Tuning a minibinder against a Trichomonas vaginalis flavodoxin family protein

The target is a flavodoxin family protein from Trichomonas vaginalis, and the starting design is a helical minibinder of 93 residues. All structures and outcomes here are computed, not measured, and may be mistaken.

Target sequence: MLERSMIAYATQRGTAAAAAQRFSEILHMPVSSVTDIHPADLKQYNKIVLVVSNYGHGEAPPQCEAFFEEFFAIKDPDYFNGVQFAVFGCGSSKKAPYYLTFTKNVEQKMIELGATKIAEMGFVDSKNPDKSAIETWPVQLKFDEL

Starting design: FPSEFKSFSEFVKDLTDEVYNNPDLDDLERMDNIGYLIYMLLKYSKKLSPSIIKLIEKLIKDLKKLADKNNDKFSQDEAKELKKMYEEKLKKQ

Modelled complex:
């Protein structure tokens, strides 16, 4: 039986990995690092959660560069037709205005490639002690059951 | 590099100033900015000029110093990786 859902994470210092692991527990979805897959592997799922750290001035974490170079190079507007997705960002508000830029770029690219956004972007700020979004945001996700 | 900068040279100047002269950065933020600057110098420089070589070597030294001061394993490992990348790029040019 084909897997229908995936949480994919891109992390620098482990924050996005930890959030993704917690989301896996809440959502009962498998989890993988983007360093272990290619963008084409995401086509086999119809439910995707992306958990990404923001680096520098809106760049991907360097260890994840290979995945995102391939990902942003895709031109086919139907590449992810039938895929439902949501994106969660990790960043530092000390990096304003850049701290959500990469997350927004990933979200916009999924839309350009034909995926359907099913929730507003979530985020956790490393400078804010309130990490409750990690527990509350995944509960809001409502994927179609078909 | 970010499109708001007129040139890579201006980006490097701005980020170098941020790394060394922003009094509001804590050590973790300073380490992150140093690592980012080294990475961008290695990624976007076609050839490493003598002035860029001097800058990269200073930045790697400062990153290691801050990482050791803070016992920050991630930045200690990053400094080693960036030094390896730097040495490989020098060898090829």
């Amino acid at each position: 039986m084909l897997e229908r859902s995936m949480i994919a994470y891109a992390t620098q210092r482990g924050t996005a990995a930890a959030a993704a692991q917690r989301f896996s527990e809440i959502l009962h979805m498998p989890v993988s690092s983007v360093t272990d897959i290619h963008p084409a592997d995401l086509k086999q799922y119809n439910k995707i959660v992306l958990v990404v750290s923001n680096y520098g001035h809106g760049e991907a974490p360097p260890q994840c560069e290979a995945f995102f170079e391939e990902f942003f190079a895709i031109k086919d507007p139907d590449y992810f037709n039938g895929v439902q997705f949501a994106v969660f960002g990790c960043g530092s508000s000390k990096k304003a205005p850049y701290y959500l830029t990469f997350t927004k770029n990933v979200e916009q690219k999924m839309i350009e490639l034909g995926a359907t956004k099913i929730a507003e972007m979530g985020f956790v700020d490393s400078k804010n002690p309130d990490k409750s979004a990690i527990e509350t945001w995944p509960v809001q996700l409502k994927f179609d059951e078909l | 590099f970010p499109s708001e900068f007129k040139s890579f040279s201006e980006f490097v100047k701005d980020l170098t100033d941020e790394v060394y002269n922003n009094p509001d950065l804590d050590d973790l933020e300073r380490m992150d900015n140093i690592g980012y600057l080294i990475y961008m110098l290695l990624k976007y420089s076609k050839k490493l000029s003598p002035s860029i070589i001097k800058l990269i070597e200073k930045l790697i030294k400062d990153l290691k110093k801050l990482a050791d001061k803070n016992n920050d394993k991630f930045s200690q490992d990053e400094a080693k990786e960036l030094k390896k990348m730097y040495e490989e790029k020098l060898k090829k040019q």

The binder lays its second helix across a site made mostly of target loops. At one end, binder Asp26 and Glu29 form salt bridges with target Lys127, and Glu29 also pairs with Lys94. In the middle, binder Tyr36 rests against target Tyr55, Gly56, His57 and Glu59. At the other end, binder Tyr39 and Lys43 meet target Glu65. Binder Asp32, Asp72, Phe74 and Ser75 surround target Arg13, while the binder's N-terminal loop reaches His57 and Tyr98.

Each step makes one or two swaps in the incumbent, the best design so far, and is judged against it.

1. K43H replaces the binder lysine that forms a salt bridge with target Glu65. The variant scores far below the incumbent, and no reliable bound arrangement emerges. Histidine is shorter and mostly uncharged at neutral pH, so it probably cannot maintain the ion pair. Lys43 stays.

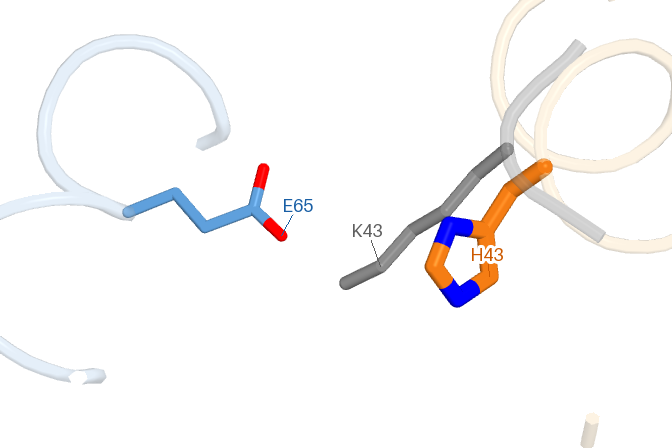
K43H beside target Glu65, with the old side chain gray, the new one orange and target residues blue. In every panel, a dashed line is a polar contact in that particular model; some don't hold up in repeat predictions, and the text doesn't count them.

2. E4Q takes the charge off binder Glu4, which lies against target Tyr98 and hydrogen bonds to it. The result is about level with the incumbent. Gln4 has no lasting contact, and binder Pro2 leaves target His57, suggesting that these N-terminal contacts contribute little. The swap is not kept.

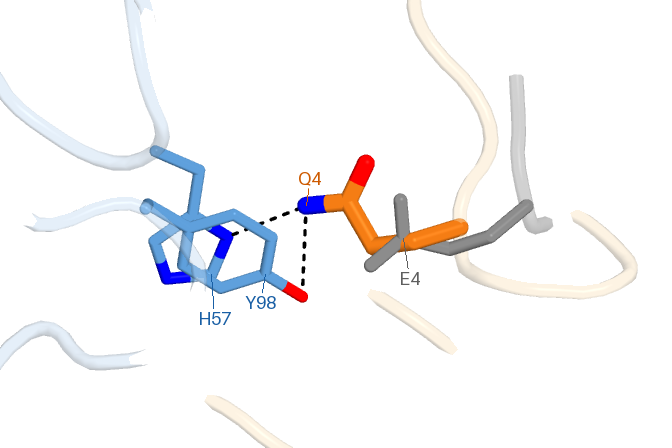
E4Q with target His57 and Tyr98.

3. E4F puts an aromatic ring in place of that same glutamate next to target Tyr98. This design scores below the incumbent and cannot be placed on the target with confidence. Since glutamine loses the Tyr98 contact harmlessly, the trouble more likely comes from adding a bulky, hydrophobic group to this loop. Glu4 remains.

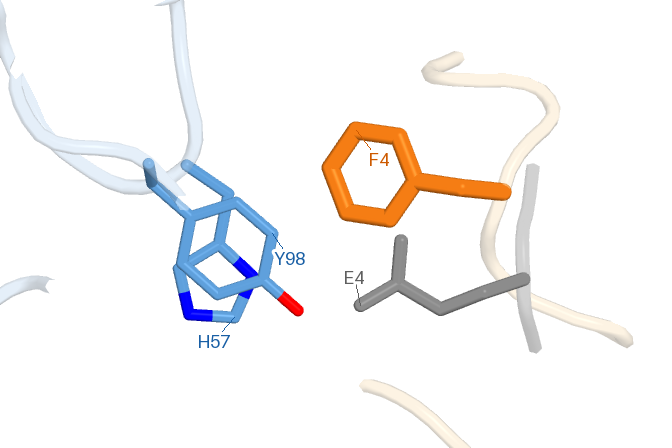
E4F, overlaid on the earlier design's pose, with target His57 and Tyr98.

4. L25A and E29D shorten two binder side chains. Leu25 has no regular contact with the target, whereas Glu29 lies against target Lys94 and Lys127 and pairs with both. Together the swaps score above the incumbent. Asp29 keeps both salt bridges, Ala25 grazes Lys94, and binder Tyr36 gains a further hydrogen bond to target His57. A shorter acid may hold the lysines with less flexibility, or removing the leucine may help the loop settle; their shares cannot be separated. Both are carried forward.

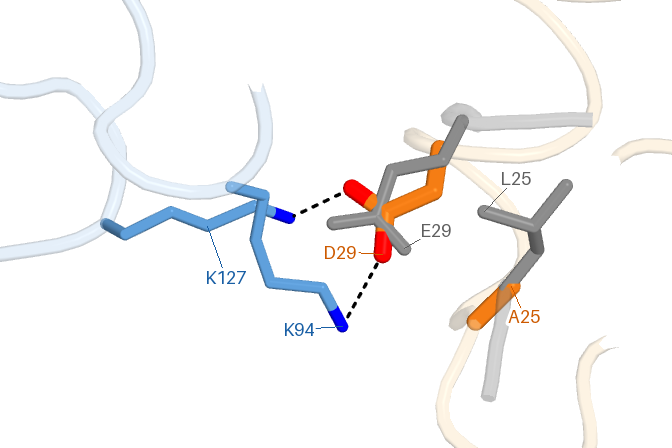
L25A and E29D with target Lys94 and Lys127.

5. E78A trims a glutamate in the binder's fourth helix that only brushes target Gln12. The variant lands far below the incumbent, with no dependable model of the complex. So faint a contact does not explain the loss, though the charge might matter near target Arg13 or within the binder itself. Glu78 is retained.

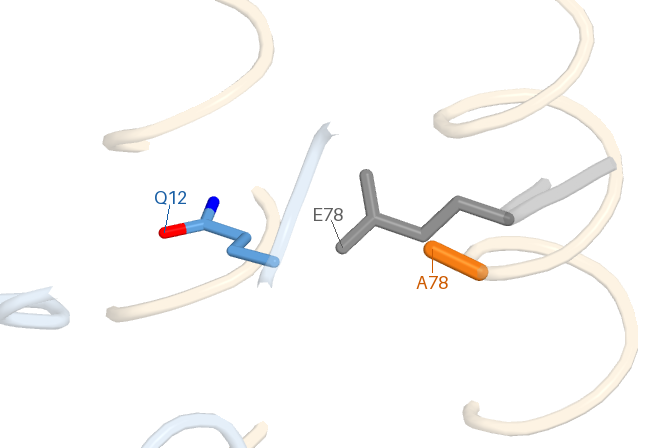
E78A beside target Gln12.

6. D29E lengthens the binder acid paired with target Lys94 and Lys127, while E78N puts an amide in place of the glutamate at the edge of target Gln12. The pair scores below the incumbent. Glu29 makes the same contacts as Asp29, Asn78 makes none that persist, and the extra bond from binder Tyr36 to target His57 disappears. The result fits a preference for Asp29, a need for Glu78, or both. Neither swap is adopted.

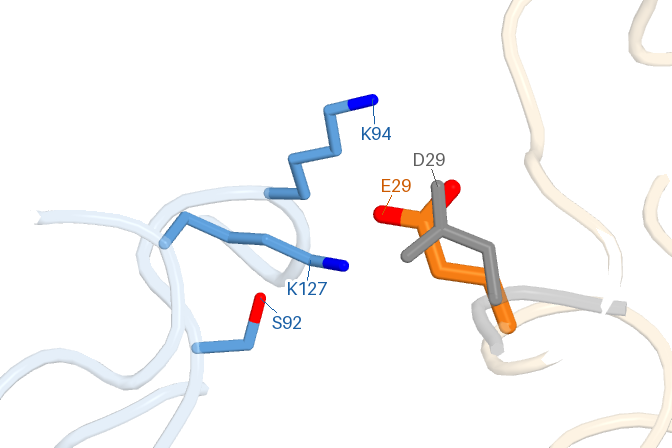
D29E with target Ser92, Lys94 and Lys127.

7. F74Y adds a hydroxyl to the binder ring that sits against target Gln12 and Arg13. It scores neither clearly above nor below the incumbent. Tyr74 covers the same two residues, and binder Asp32 gains a hydrogen bond to Gln12 as Tyr36 loses its extra one to target His57. The ring seems to do the work, with the hydroxyl merely tolerated. Phe74 stays.

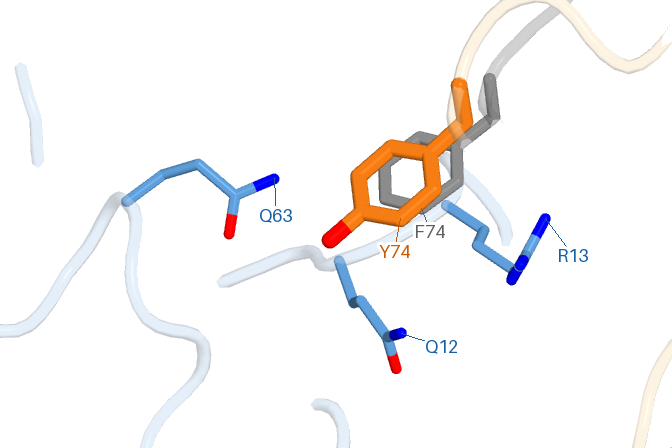
F74Y with target Gln12, Arg13 and Gln63.

8. D29Y replaces the binder acid bridging target Lys94 and Lys127, and S75Q enlarges the binder serine that hydrogen bonds to target Arg13. The combination falls far below the incumbent and yields no trustworthy bound structure. Tyrosine cannot form the salt bridges, and glutamine may crowd the arginine, so either could be responsible. Both are dropped.

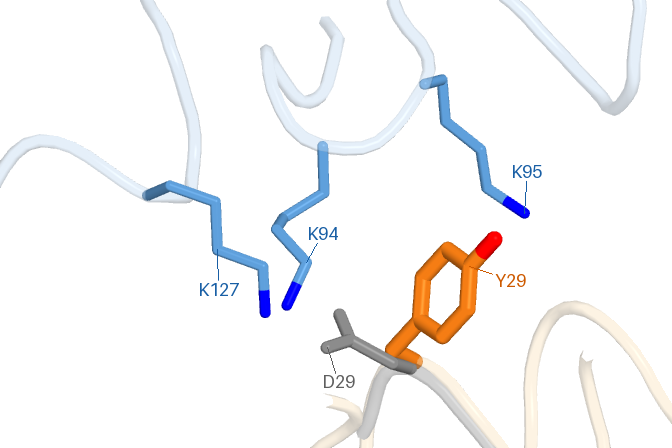
D29Y, overlaid on the earlier design's pose, with target Lys94, Lys95 and Lys127.

9. D24E lengthens a binder loop residue whose backbone hydrogen bonds to target Lys94. The design ties with the incumbent, more or less. Glu24 makes the same bond, as one would expect when the main chain supplies the contact and the charge is unchanged. Asp24 is left in place.

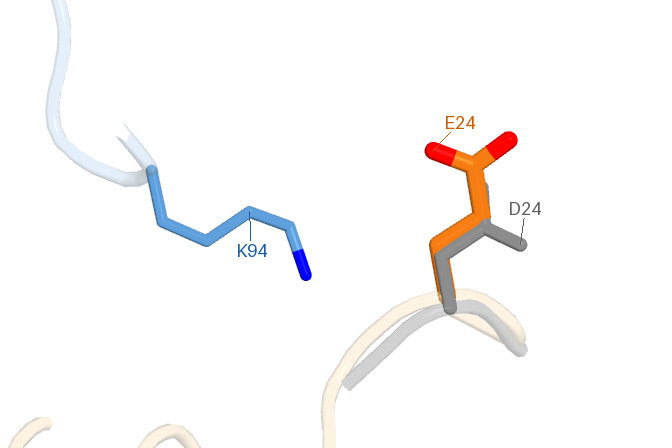
D24E beside target Lys94.

10. N22D gives a negative charge to a binder loop asparagine that has no consistent target contact. This version scores above the incumbent. Asp22 forms a salt bridge with target Lys94, which gives up its bridge to binder Asp29 and its bond to the Asp24 backbone. The extra bond between binder Tyr36 and target His57 also goes. The likely benefit is that each lysine now has its own partners, with Asp22 serving Lys94 while Asp26 and Asp29 serve Lys127. Asp22 joins the incumbent.

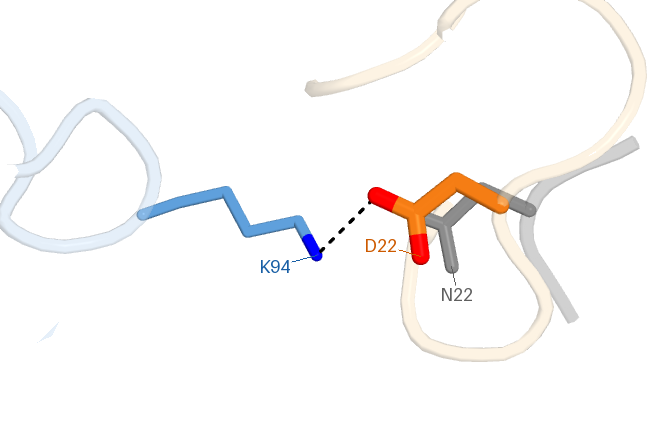
N22D beside target Lys94.

11. D72Y exchanges a binder aspartate, salt-bridged to target Arg13, for an aromatic residue. The outcome is a score far below the incumbent's. Tyr72 hardly reaches the arginine, and binder Leu28 loses contact with it too. A ring can stack on arginine, but this position apparently needs a compact acid to hold the side chain in place. Asp72 stays.

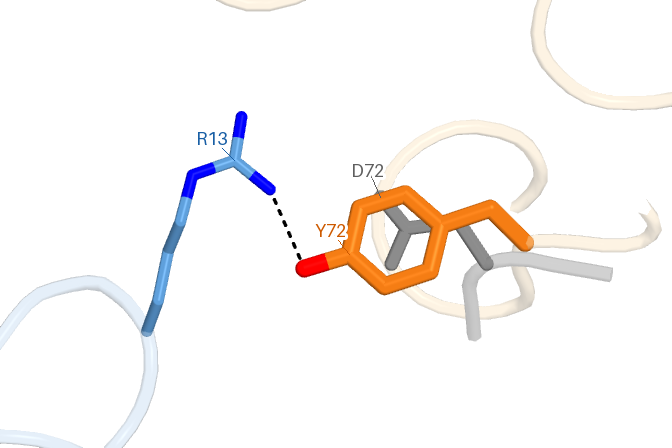
D72Y beside target Arg13.

12. F11Y and A25K alter two binder residues at the fringe of the interface: Phe11 just meets target His57, and Ala25 just meets target Lys94. The double variant scores below the incumbent. Tyr11 lies against His57 and hydrogen bonds to it, and Lys25 bonds to the Lys94 backbone, but the Lys94 side chain loses its salt bridge to binder Asp22. A positive charge here may repel the lysine or compete for nearby acids, although Tyr11 is not tested alone. Both swaps are discarded.

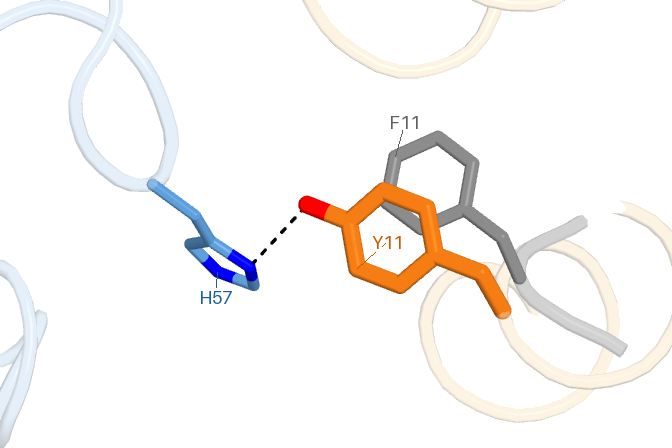
F11Y beside target His57.

13. F74N substitutes a small amide for the binder ring covering target Gln12 and Arg13. It comes in below the incumbent. Asn74 still touches Arg13 and bonds to its backbone, but no longer covers Gln12. Given that tyrosine is tolerated, a broad aromatic face seems worth more here than an added hydrogen bond. Phe74 is kept.

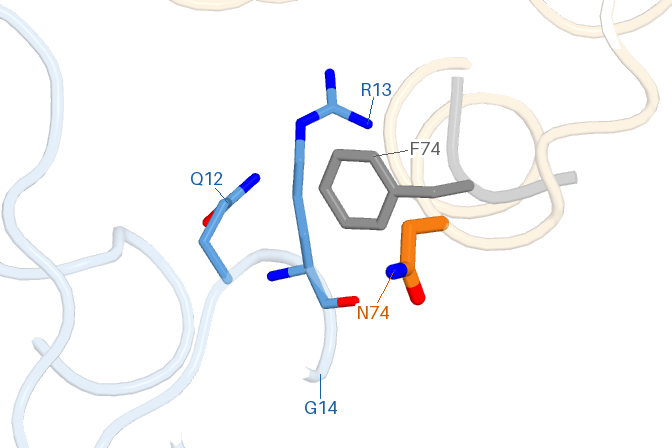
F74N with target Gln12, Arg13 and Gly14.

14. D32N neutralizes a binder aspartate paired with target Arg13, and F74D places an acid where the ring meets target Gln12 and Arg13. This design scores far below the incumbent. Asn32 holds the arginine by a hydrogen bond, and Asp74 makes a new salt bridge to it. Relocating the charge apparently fails to compensate for losing both the ring and the original ion pair, though the blame cannot be divided. The incumbent stands.

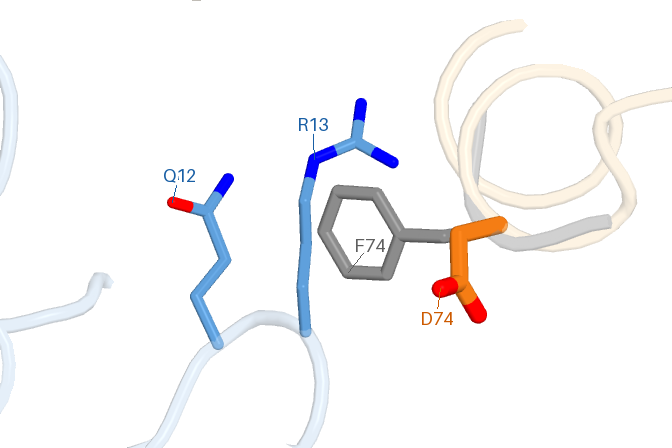
F74D with target Gln12 and Arg13.

15. E4D shortens the binder glutamate resting on target Tyr98, and D17K reverses a charge in the first helix that has no stable target contact. The score is essentially unchanged. Asp4 keeps the hydrogen bond to Tyr98 without lying against it, and Lys17 finds no partner. Both positions appear peripheral, and neither swap is carried forward.

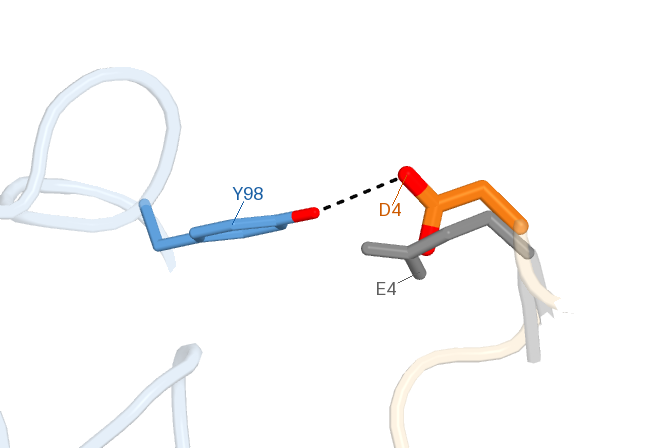
E4D beside target Tyr98.

16. D14Q replaces an aspartate in the binder's first helix, which makes no sustained target contact, with a longer, neutral amide. The variant scores above the incumbent. Gln14 itself only skims target His57, but binder Leu15 now rests against that histidine and Glu18 hydrogen bonds to it. Binder Tyr39 regains contact with target Tyr55, while Pro2 and Glu4 let go of the target. The effect looks indirect: removing the charge may let the first helix settle around His57. Gln14 is kept.

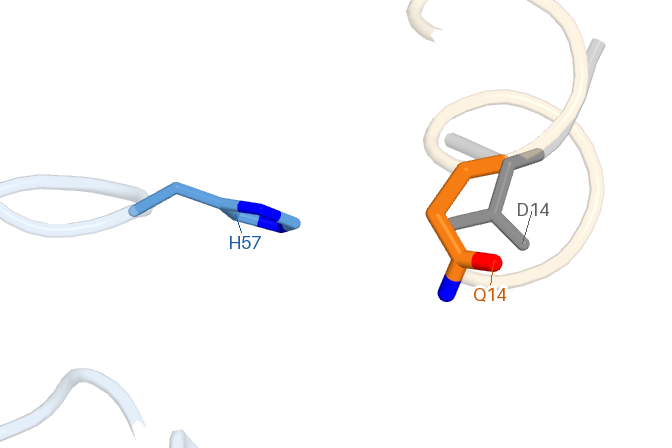
D14Q beside target His57.

The best design overall carries D14Q, N22D, L25A and E29D. It scores far above the starting design, and its interface is predicted with confidence.

Final design: FPSEFKSFSEFVKQLTDEVYNDPDADDLDRMDNIGYLIYMLLKYSKKLSPSIIKLIEKLIKDLKKLADKNNDKFSQDEAKELKKMYEEKLKKQ

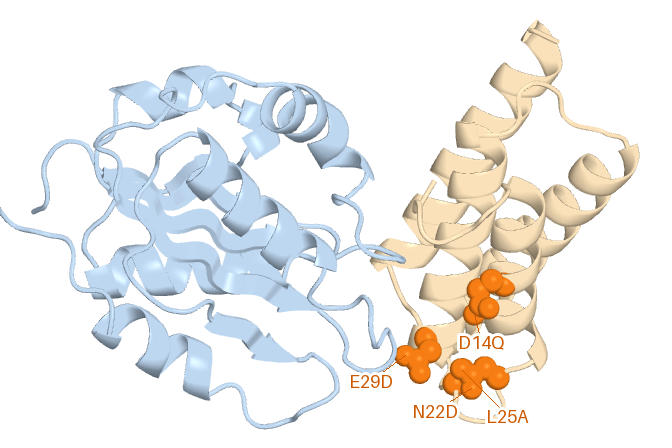
The final complex, with the target pale blue, the binder pale orange and the side chains that differ from the start as orange spheres.

For this target, the predictions favor a binder that answers each charged patch. Target Lys94 and Lys127 suit aspartates at binder positions 22, 26 and 29, with a small residue at 25. Target Arg13 is best served by acids at 32 and 72, an aromatic ring at 74 and the existing serine at 75. Target Glu65 calls for the long, positive side chain of Lys43, and binder Glu78 is worth preserving despite its slight contact.

Between these patches, binder Tyr36 and Tyr39 cover the target surface from Tyr55 to Glu65, although neither is varied here. Target His57 is enclosed by binder Phe5, Phe11, Leu15 and Glu18, with a neutral glutamine favored at 14. The predictions argue against trading the acids at 29 or 72 for rings, replacing the ring at 74 with a small polar group, putting phenylalanine at 4 and, less certainly, bringing a positive charge close to target Lys94.